The starting design is a helical miniprotein of 69 residues, modelled against enterobactin synthase component D from Gammaproteobacteria.

Target sequence: MALISKKFFSAQTATELTDNIITPAEHERLADCGLAFSLALTLAFSAKESAFKASEIQTDAGFLDYQIISWNKQQVIIHRENEMFAVHWQIKEKIVITLCQHD

Starting binder sequence: MSVEERYAGFSMDELLIIFGSGEEDELSDAERERIFERVLARMPEYSPKMRRDYRAIFRRLQEIRRRAA

This is the structural model for those sequences.
Amino acid sequence: MALISKKFFSAQTATELTDNIITPAEHERLADCGLAFSLALTLAFSAKESAFKASEIQTDAGFLDYQIISWNKQQVIIHRENEMFAVHWQIKEKIVITLCQHD
Amino acid sequence: MSVEERYAGFSMDELLIIFGSGEEDELSDAERERIFERVLARMPEYSPKMRRDYRAIFRRLQEIRRRAA
Repeated sequence: MALISKKFFSAQTATELTDNIITPAEHERLADCGLAFSLALTLAFSAKESAFKASEIQTDAGFLDYQIISWNKQQVIIHRENEMFAVHWQIKEKIVITLCQHD
Repeated sequence: MSVEERYAGFSMDELLIIFGSGEEDELSDAERERIFERVLARMPEYSPKMRRDYRAIFRRLQEIRRRAA
């Protein structure tokens, strides 16, 4: 079980951390999610941490190897190599909460 | 209790929230770095690439903090 919670990035922090957390392709995909960018990046950061902590396969992978490929109001789908992660998310009181479980 | 001991039980997520908040703390840059590295060392699940990613994020947060001062 990988439950992660994160306080929202400020707009300045989000701008400066973008390339550490997401690829340009992910940046384009997240532009359409309907969330303010600082919140979208916070979600991406939290979701990727949930995914790597839930992974049972030890590989030399970093944040940019976990690719957000889709999202909806209940979850974010992350892909790494041949592994997929469904990361449930919610936002409460300026905190993003993500949970990923691997069967 | 030492400052490092106060943070000894923190997760990496809690630590990045605290150090990335921009709020004043009683710590020097060197103390924050030692605490960060101590917590990072206790995360056996982190791959070498993930450790480099976390270090890059930590370094950027310190730069942001210094510019805000």

The binder lays its fourth helix across the target, with its second helix alongside. Its Met50, Tyr54 and Ile57 surround the target's Phe63, and Ile57 also reaches the target's Leu17, Asn20 and Phe45. Binder Lys49 and Arg67 form salt bridges with target Asp65 and Glu16, respectively. Every structure and every verdict on binding here comes from computation, not experiment. Each mutant is compared with the reference, the best design up to that point, and all replacements are in the binder.

## Position 48

Does changing proline 48 to valine do anything to predicted binding? Not really; it is neutral. Pro48 rests against the target's Asp60 near the start of the fourth helix, while valine only grazes it. This contact seems to contribute little, and proline stays.

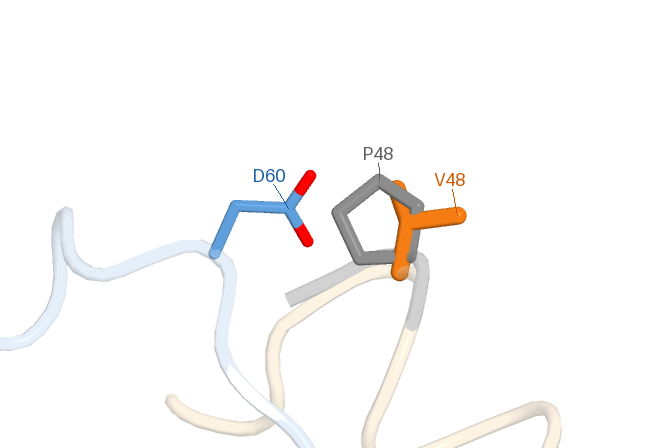
Proline 48 to valine beside target Asp60, with the old side chain gray, the new one orange and target residues blue. The close-ups each come from a single predicted structure, whose polar contacts are dashed; the text counts only contacts that most of the models share.

## Positions 46, 54, 60 and 64

Is predicted binding gained or reduced with tyrosine 46 to glycine, tyrosine 54 to glutamate, arginine 60 to tyrosine and isoleucine 64 to valine? Reduced, and greatly. The original residues touch the target's Phe52, Glu49, Phe63, Glu16, Leu17 and Thr13, whereas the mutant cannot be placed reliably at all. Glutamate might be repelled by the target's Glu49, but we cannot divide the blame among four replacements. None is kept.

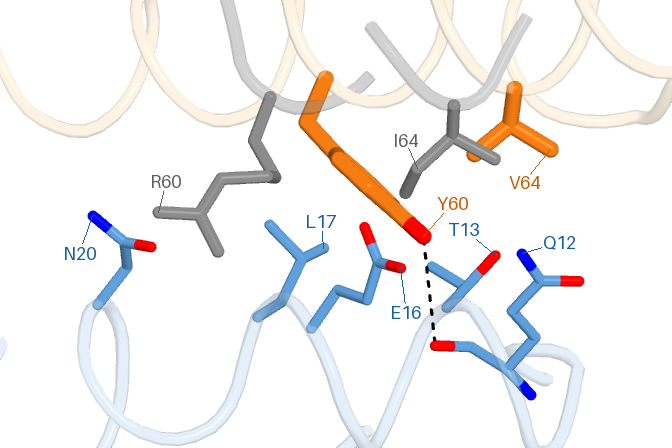
Arginine 60 to tyrosine and isoleucine 64 to valine, with target Thr13, Glu16 and Leu17.

## Positions 45, 46, 48 and 54

May I ask whether glutamate 45 to serine, tyrosine 46 to tryptophan, proline 48 to tyrosine and tyrosine 54 to histidine loosen the modelled hold? No, it is about the same. Trp46 still meets the target's Phe52, and His54 preserves both the hydrogen bond to target Glu49 and the contact with Phe63. Ser45 gives up a faint contact, and Tyr48 bonds through its backbone to target Asp60 as binder Ser47 loses its bond there. The main interactions survive, and the reference stands.

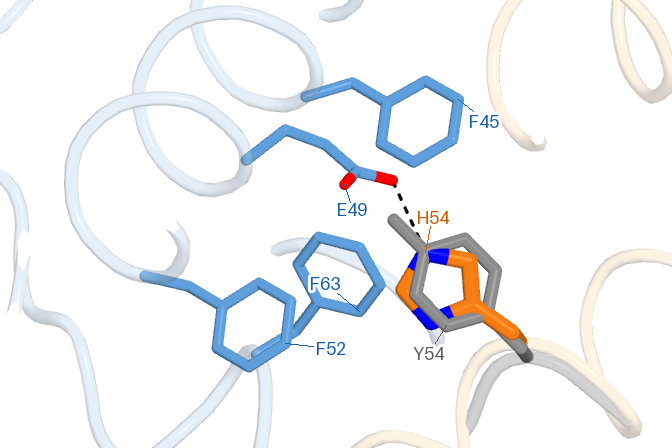
Tyrosine 54 to histidine, with target Phe45, Glu49, Phe52 and Phe63.

## Position 60

Does arginine 60 to tyrosine, on its own, affect predicted binding? Yes, it weakens it severely. Arg60 lies along the target's Glu16 and Leu17 and donates a hydrogen bond to the Glu16 backbone; with tyrosine, no dependable binding arrangement emerges. A flexible, positive side chain probably suits this acidic spot better than a rigid ring. Arginine stays.

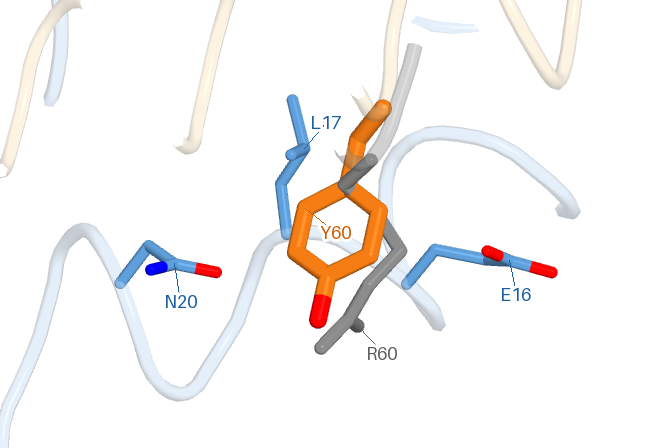
Arginine 60 to tyrosine, with target Glu16, Leu17 and Asn20.

## Positions 16, 17, 60 and 61

Do we gain or lose predicted binding with leucine 16 to tyrosine, isoleucine 17 to arginine, arginine 60 to tyrosine and leucine 61 to tyrosine? We clearly lose. Tyr60 does find a place here, against the target's Thr13, Glu16 and Leu17, but without arginine's hydrogen bond. Tyr61 keeps the contact with target Leu17, Tyr16 remains marginal, and Arg17 only brushes target Lys7, a like charge that isoleucine lay against. No single cause can be picked out, and the set is dropped.

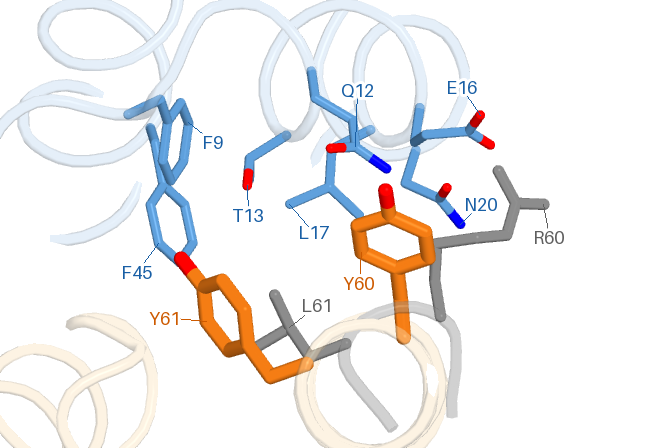
Arginine 60 and leucine 61 to tyrosine, with target Thr13, Glu16 and Leu17.

## Position 57

Would isoleucine 57 to aspartate reduce the computed hold? Yes, drastically. Ile57 sits among the target's Leu17, Asn20, Phe45 and Phe63, and the aspartate mutant has no trustworthy placement. Burying a charge in this largely oily pocket would strip away its water with little in return, which is the likely explanation. Isoleucine stays.

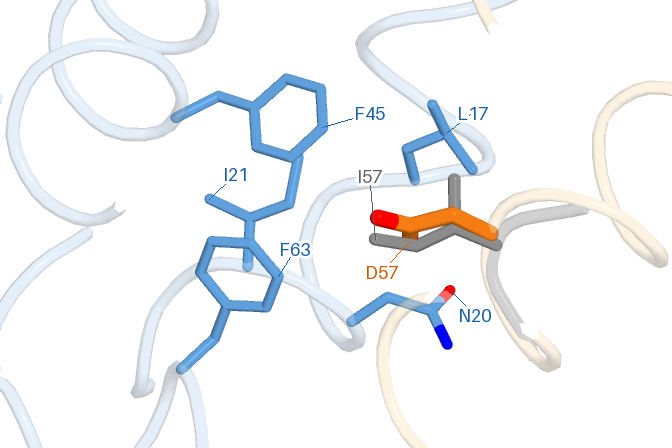
Isoleucine 57 to aspartate, overlaid on the earlier design's pose, with target Leu17, Asn20, Phe45 and Phe63.

## Position 61

Does leucine 61 to methionine make any difference to predicted binding? Hardly any. Both side chains lean on the target's Leu17 from the fourth helix. They are hydrophobic and similar in size, so they plausibly do the same job, and leucine remains.

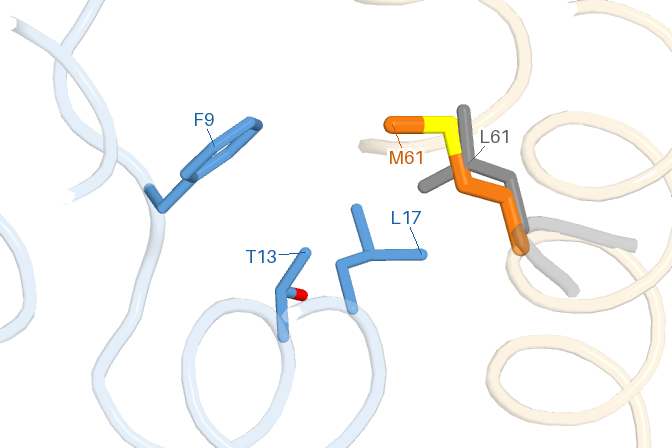
Leucine 61 to methionine, with target Phe9, Thr13 and Leu17.

## Position 50

Is modelled binding gained or reduced with methionine 50 to tryptophan? Plainly gained. Methionine touches the target's Phe52, Gly62 and Phe63; tryptophan keeps these and adds Lys48, Glu49, Tyr66 and a backbone hydrogen bond with Ala61. Binder Glu45 also gains a salt bridge to target Lys53, although binder Tyr54 slips off Phe63. Fuller coverage of this aromatic patch may account for the gain. This mutant becomes the reference.

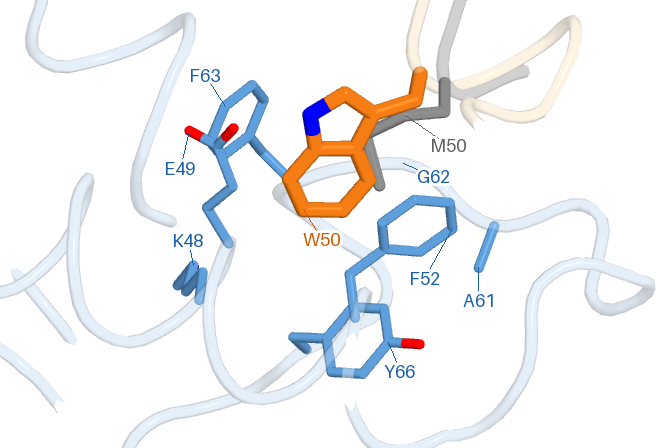
Methionine 50 to tryptophan, with target Lys48, Glu49, Phe52, Phe63 and Tyr66.

## Position 50 again

Does tryptophan 50 to phenylalanine, then, loosen the predicted grip? No, it is essentially unaffected. The smaller ring gives up the target's Lys48, Ala61 and Tyr66 but retains Glu49, Phe52, Gly62 and Phe63, while binder Ser47 recovers its hydrogen bond to target Asp60. Tryptophan's extra reach thus appears dispensable, though it stays in the reference.

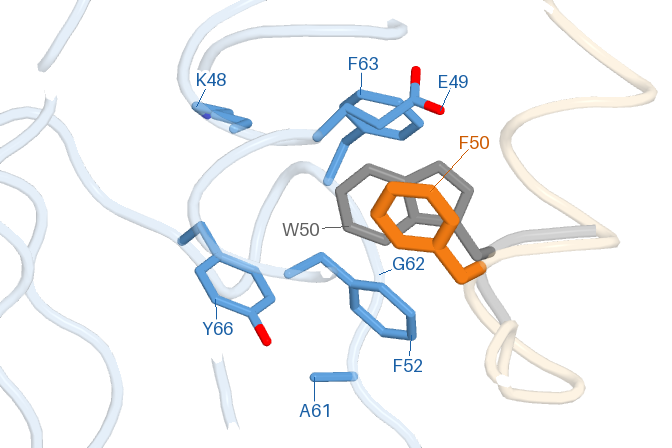
Tryptophan 50 to phenylalanine, with target Glu49, Phe52, Phe63 and Tyr66.

## Position 54

Does tyrosine 54 to phenylalanine, the removal of one hydroxyl, do anything to predicted binding? Yes, it strengthens it greatly. Tyrosine touches the target's Phe45 and hydrogen bonds to Glu49; phenylalanine forgoes that bond and settles against Phe63. Meanwhile binder Asp13 picks up target Phe45, Glu49 and a hydrogen bond to Ser46. Perhaps the hydroxyl was keeping the second helix from seating well, so a hydrogen bond need not be a net benefit. Phe54 joins the reference.

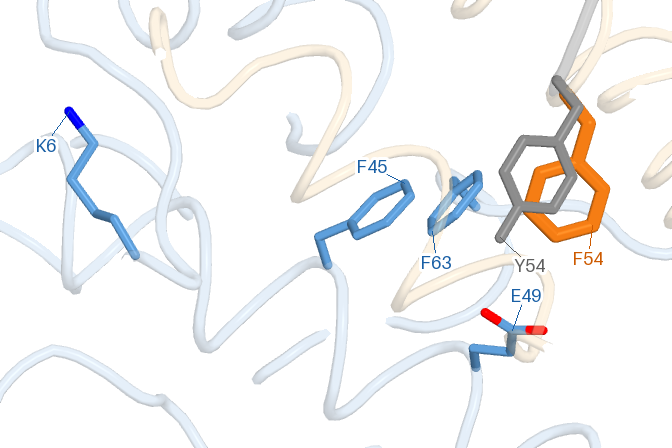
Tyrosine 54 to phenylalanine, with target Phe45, Glu49 and Phe63.

## Position 12

Is predicted binding raised or lowered by methionine 12 to asparagine? Lowered, by a lot. Met12, in the second helix, only skims the target's Glu49, and asparagine has no lasting contact, so direct interactions do not explain the drop. Neighbouring binder Asp13, however, loses target Phe45, Ser46 and Glu49. Asparagine is a poor helix former and may unsettle this segment. Methionine stays.

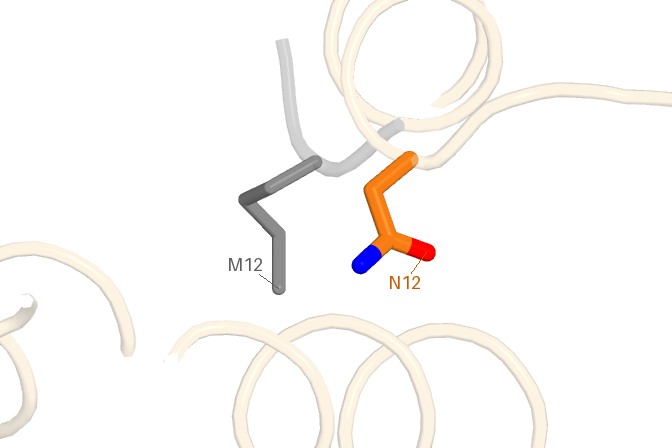
Methionine 12 to asparagine, with the old binder overlaid on the new pose and no target residue near enough to draw.

## Position 48 again

Might proline 48 to glycine weaken the modelled hold? No, it is much the same. Contact with the target's Asp60 fades, and binder Ile57 loses touch with target Phe45, at no evident cost. As with valine, the side chain here seems unimportant. Proline is retained.

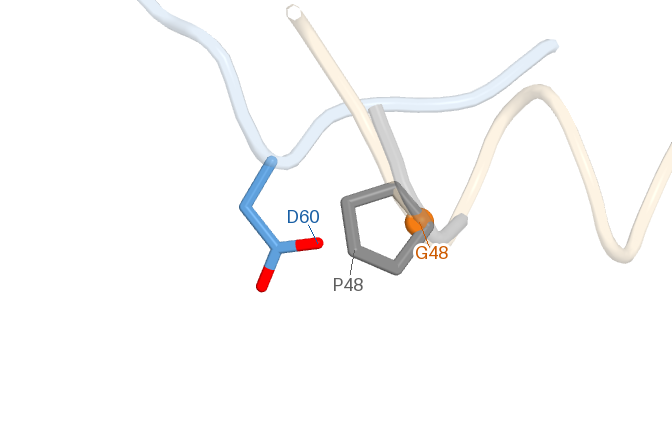
Proline 48 to glycine, beside target Asp60.

## Positions 13, 18, 50 and 61

Do aspartate 13 to alanine, isoleucine 18 to leucine, tryptophan 50 to methionine and leucine 61 to isoleucine change predicted binding? Yes, they clearly strengthen it. Ala13 loses the bond to the target's Ser46 but keeps Phe45 and Glu49, without placing a negative charge beside that glutamate. Met50 covers less than tryptophan, yet still reaches target Phe52, Gly62, Phe63 and Tyr66. Ile61 meets target Leu17 more fully, while Leu18 lets go of target Ile4 and Lys7. Relief of charge repulsion is an attractive explanation, but it is not tested alone. All four enter the reference.

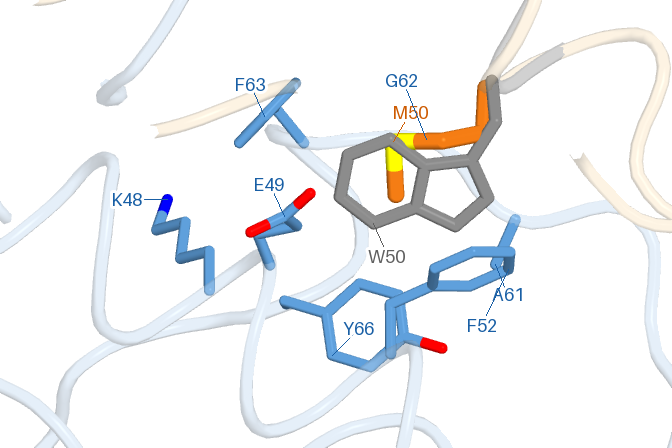
Tryptophan 50 to methionine, with target Phe52, Gly62, Phe63 and Tyr66.

## Position 18

Is computed binding gained or reduced with leucine 18 to tyrosine? Neither; it is about level. Leucine has no persistent partner on the target, and tyrosine just brushes the target's Ala2. This position apparently lies at the rim, where added bulk buys little. Leucine stays.

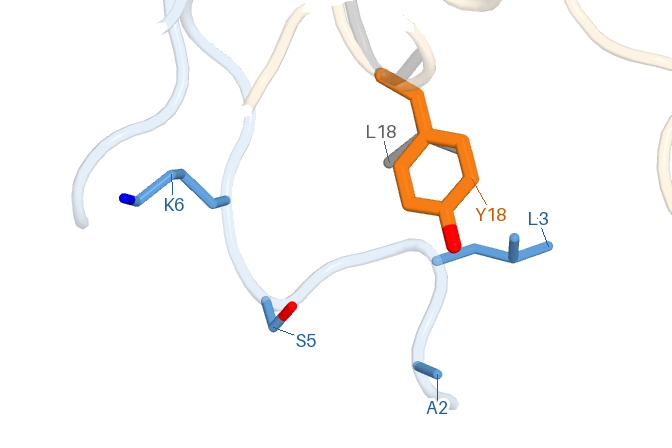
Leucine 18 to tyrosine, with target Ala2, Leu3, Ser5 and Lys6.

## Positions 13, 16, 54 and 61

Let me ask, do alanine 13 to leucine, leucine 16 to methionine, phenylalanine 54 to isoleucine and isoleucine 61 to tyrosine reduce the predicted hold? Yes, sharply. Leu13 and Tyr61 touch more of the target, including Phe9, and Met16 keeps target Phe45. But Ile54 loses Phe45 and scarcely reaches Phe63, binder Ile17 leaves target Thr42 and Phe45, and binder Gly20 loses its backbone bond to target Ser10. Extra bulk may displace the second helix, or the missing ring may matter more; this mutant cannot tell us. The reference is unchanged.

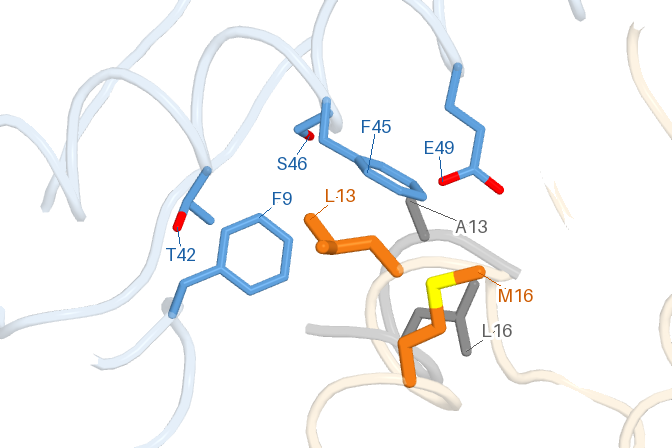
Alanine 13 to leucine and leucine 16 to methionine, with target Phe9, Thr42, Phe45, Ser46 and Glu49.

## Position 12 again

Does methionine 12 to glutamine alter predicted binding at all? Not appreciably. Both residues hydrogen bond to the target's Glu49 through their backbone. Glutamine is polar like asparagine but more comfortable in a helix, which suggests that helix shape matters more here than hydrophobicity, although the two are tested on different references. Methionine stays.

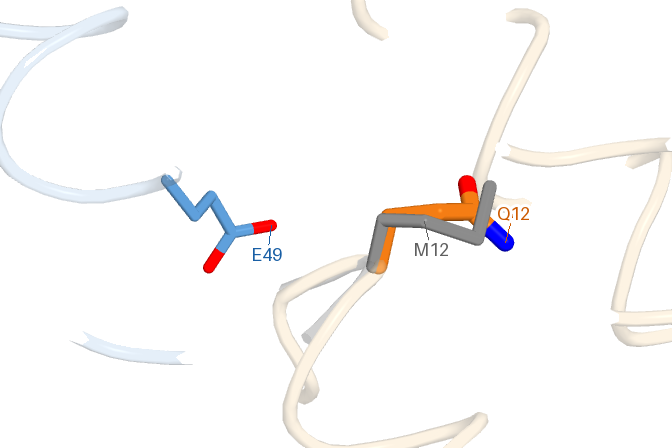
Methionine 12 to glutamine, beside target Glu49.

## What the target asks of a binder

The best design overall carries Ala13, Leu18, Phe54 and Ile61, with position 50 back at methionine. It is predicted to bind far better than the start, with a confidently modelled interface.

Final binder sequence: MSVEERYAGFSMAELLILFGSGEEDELSDAERERIFERVLARMPEYSPKMRRDFRAIFRRIQEIRRRAA

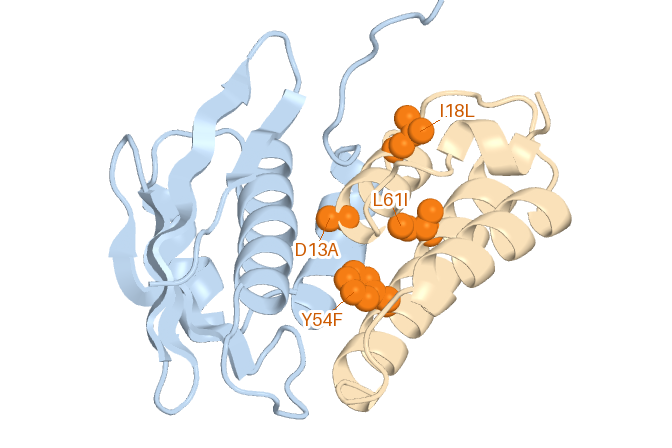
The whole final complex, with the target pale blue, the binder pale orange and side chains that differ from the start as orange spheres.

The predictions favor a hydrophobic centre on the binder's fourth helix: phenylalanine at 54 against the target's Phe45 and Phe63, isoleucine at 57 in the adjoining pocket, and methionine or an aromatic ring at 50 against target Phe52. Medium-sized nonpolar residues at 61 suit target Leu17. Around this centre, they favor arginine at 60 beside target Glu16, and the best design retains the salt bridges of its Lys49 and Arg67, which no mutant tests.

On the second helix, they favor a good helix former at 12 and, less certainly, a small uncharged residue at 13 beside target Glu49. Binder positions 18 and 48 appear tolerant. The replacements to avoid, according to the models, are aspartate at 57, tyrosine at 60, asparagine at 12 and a return to tyrosine at 54.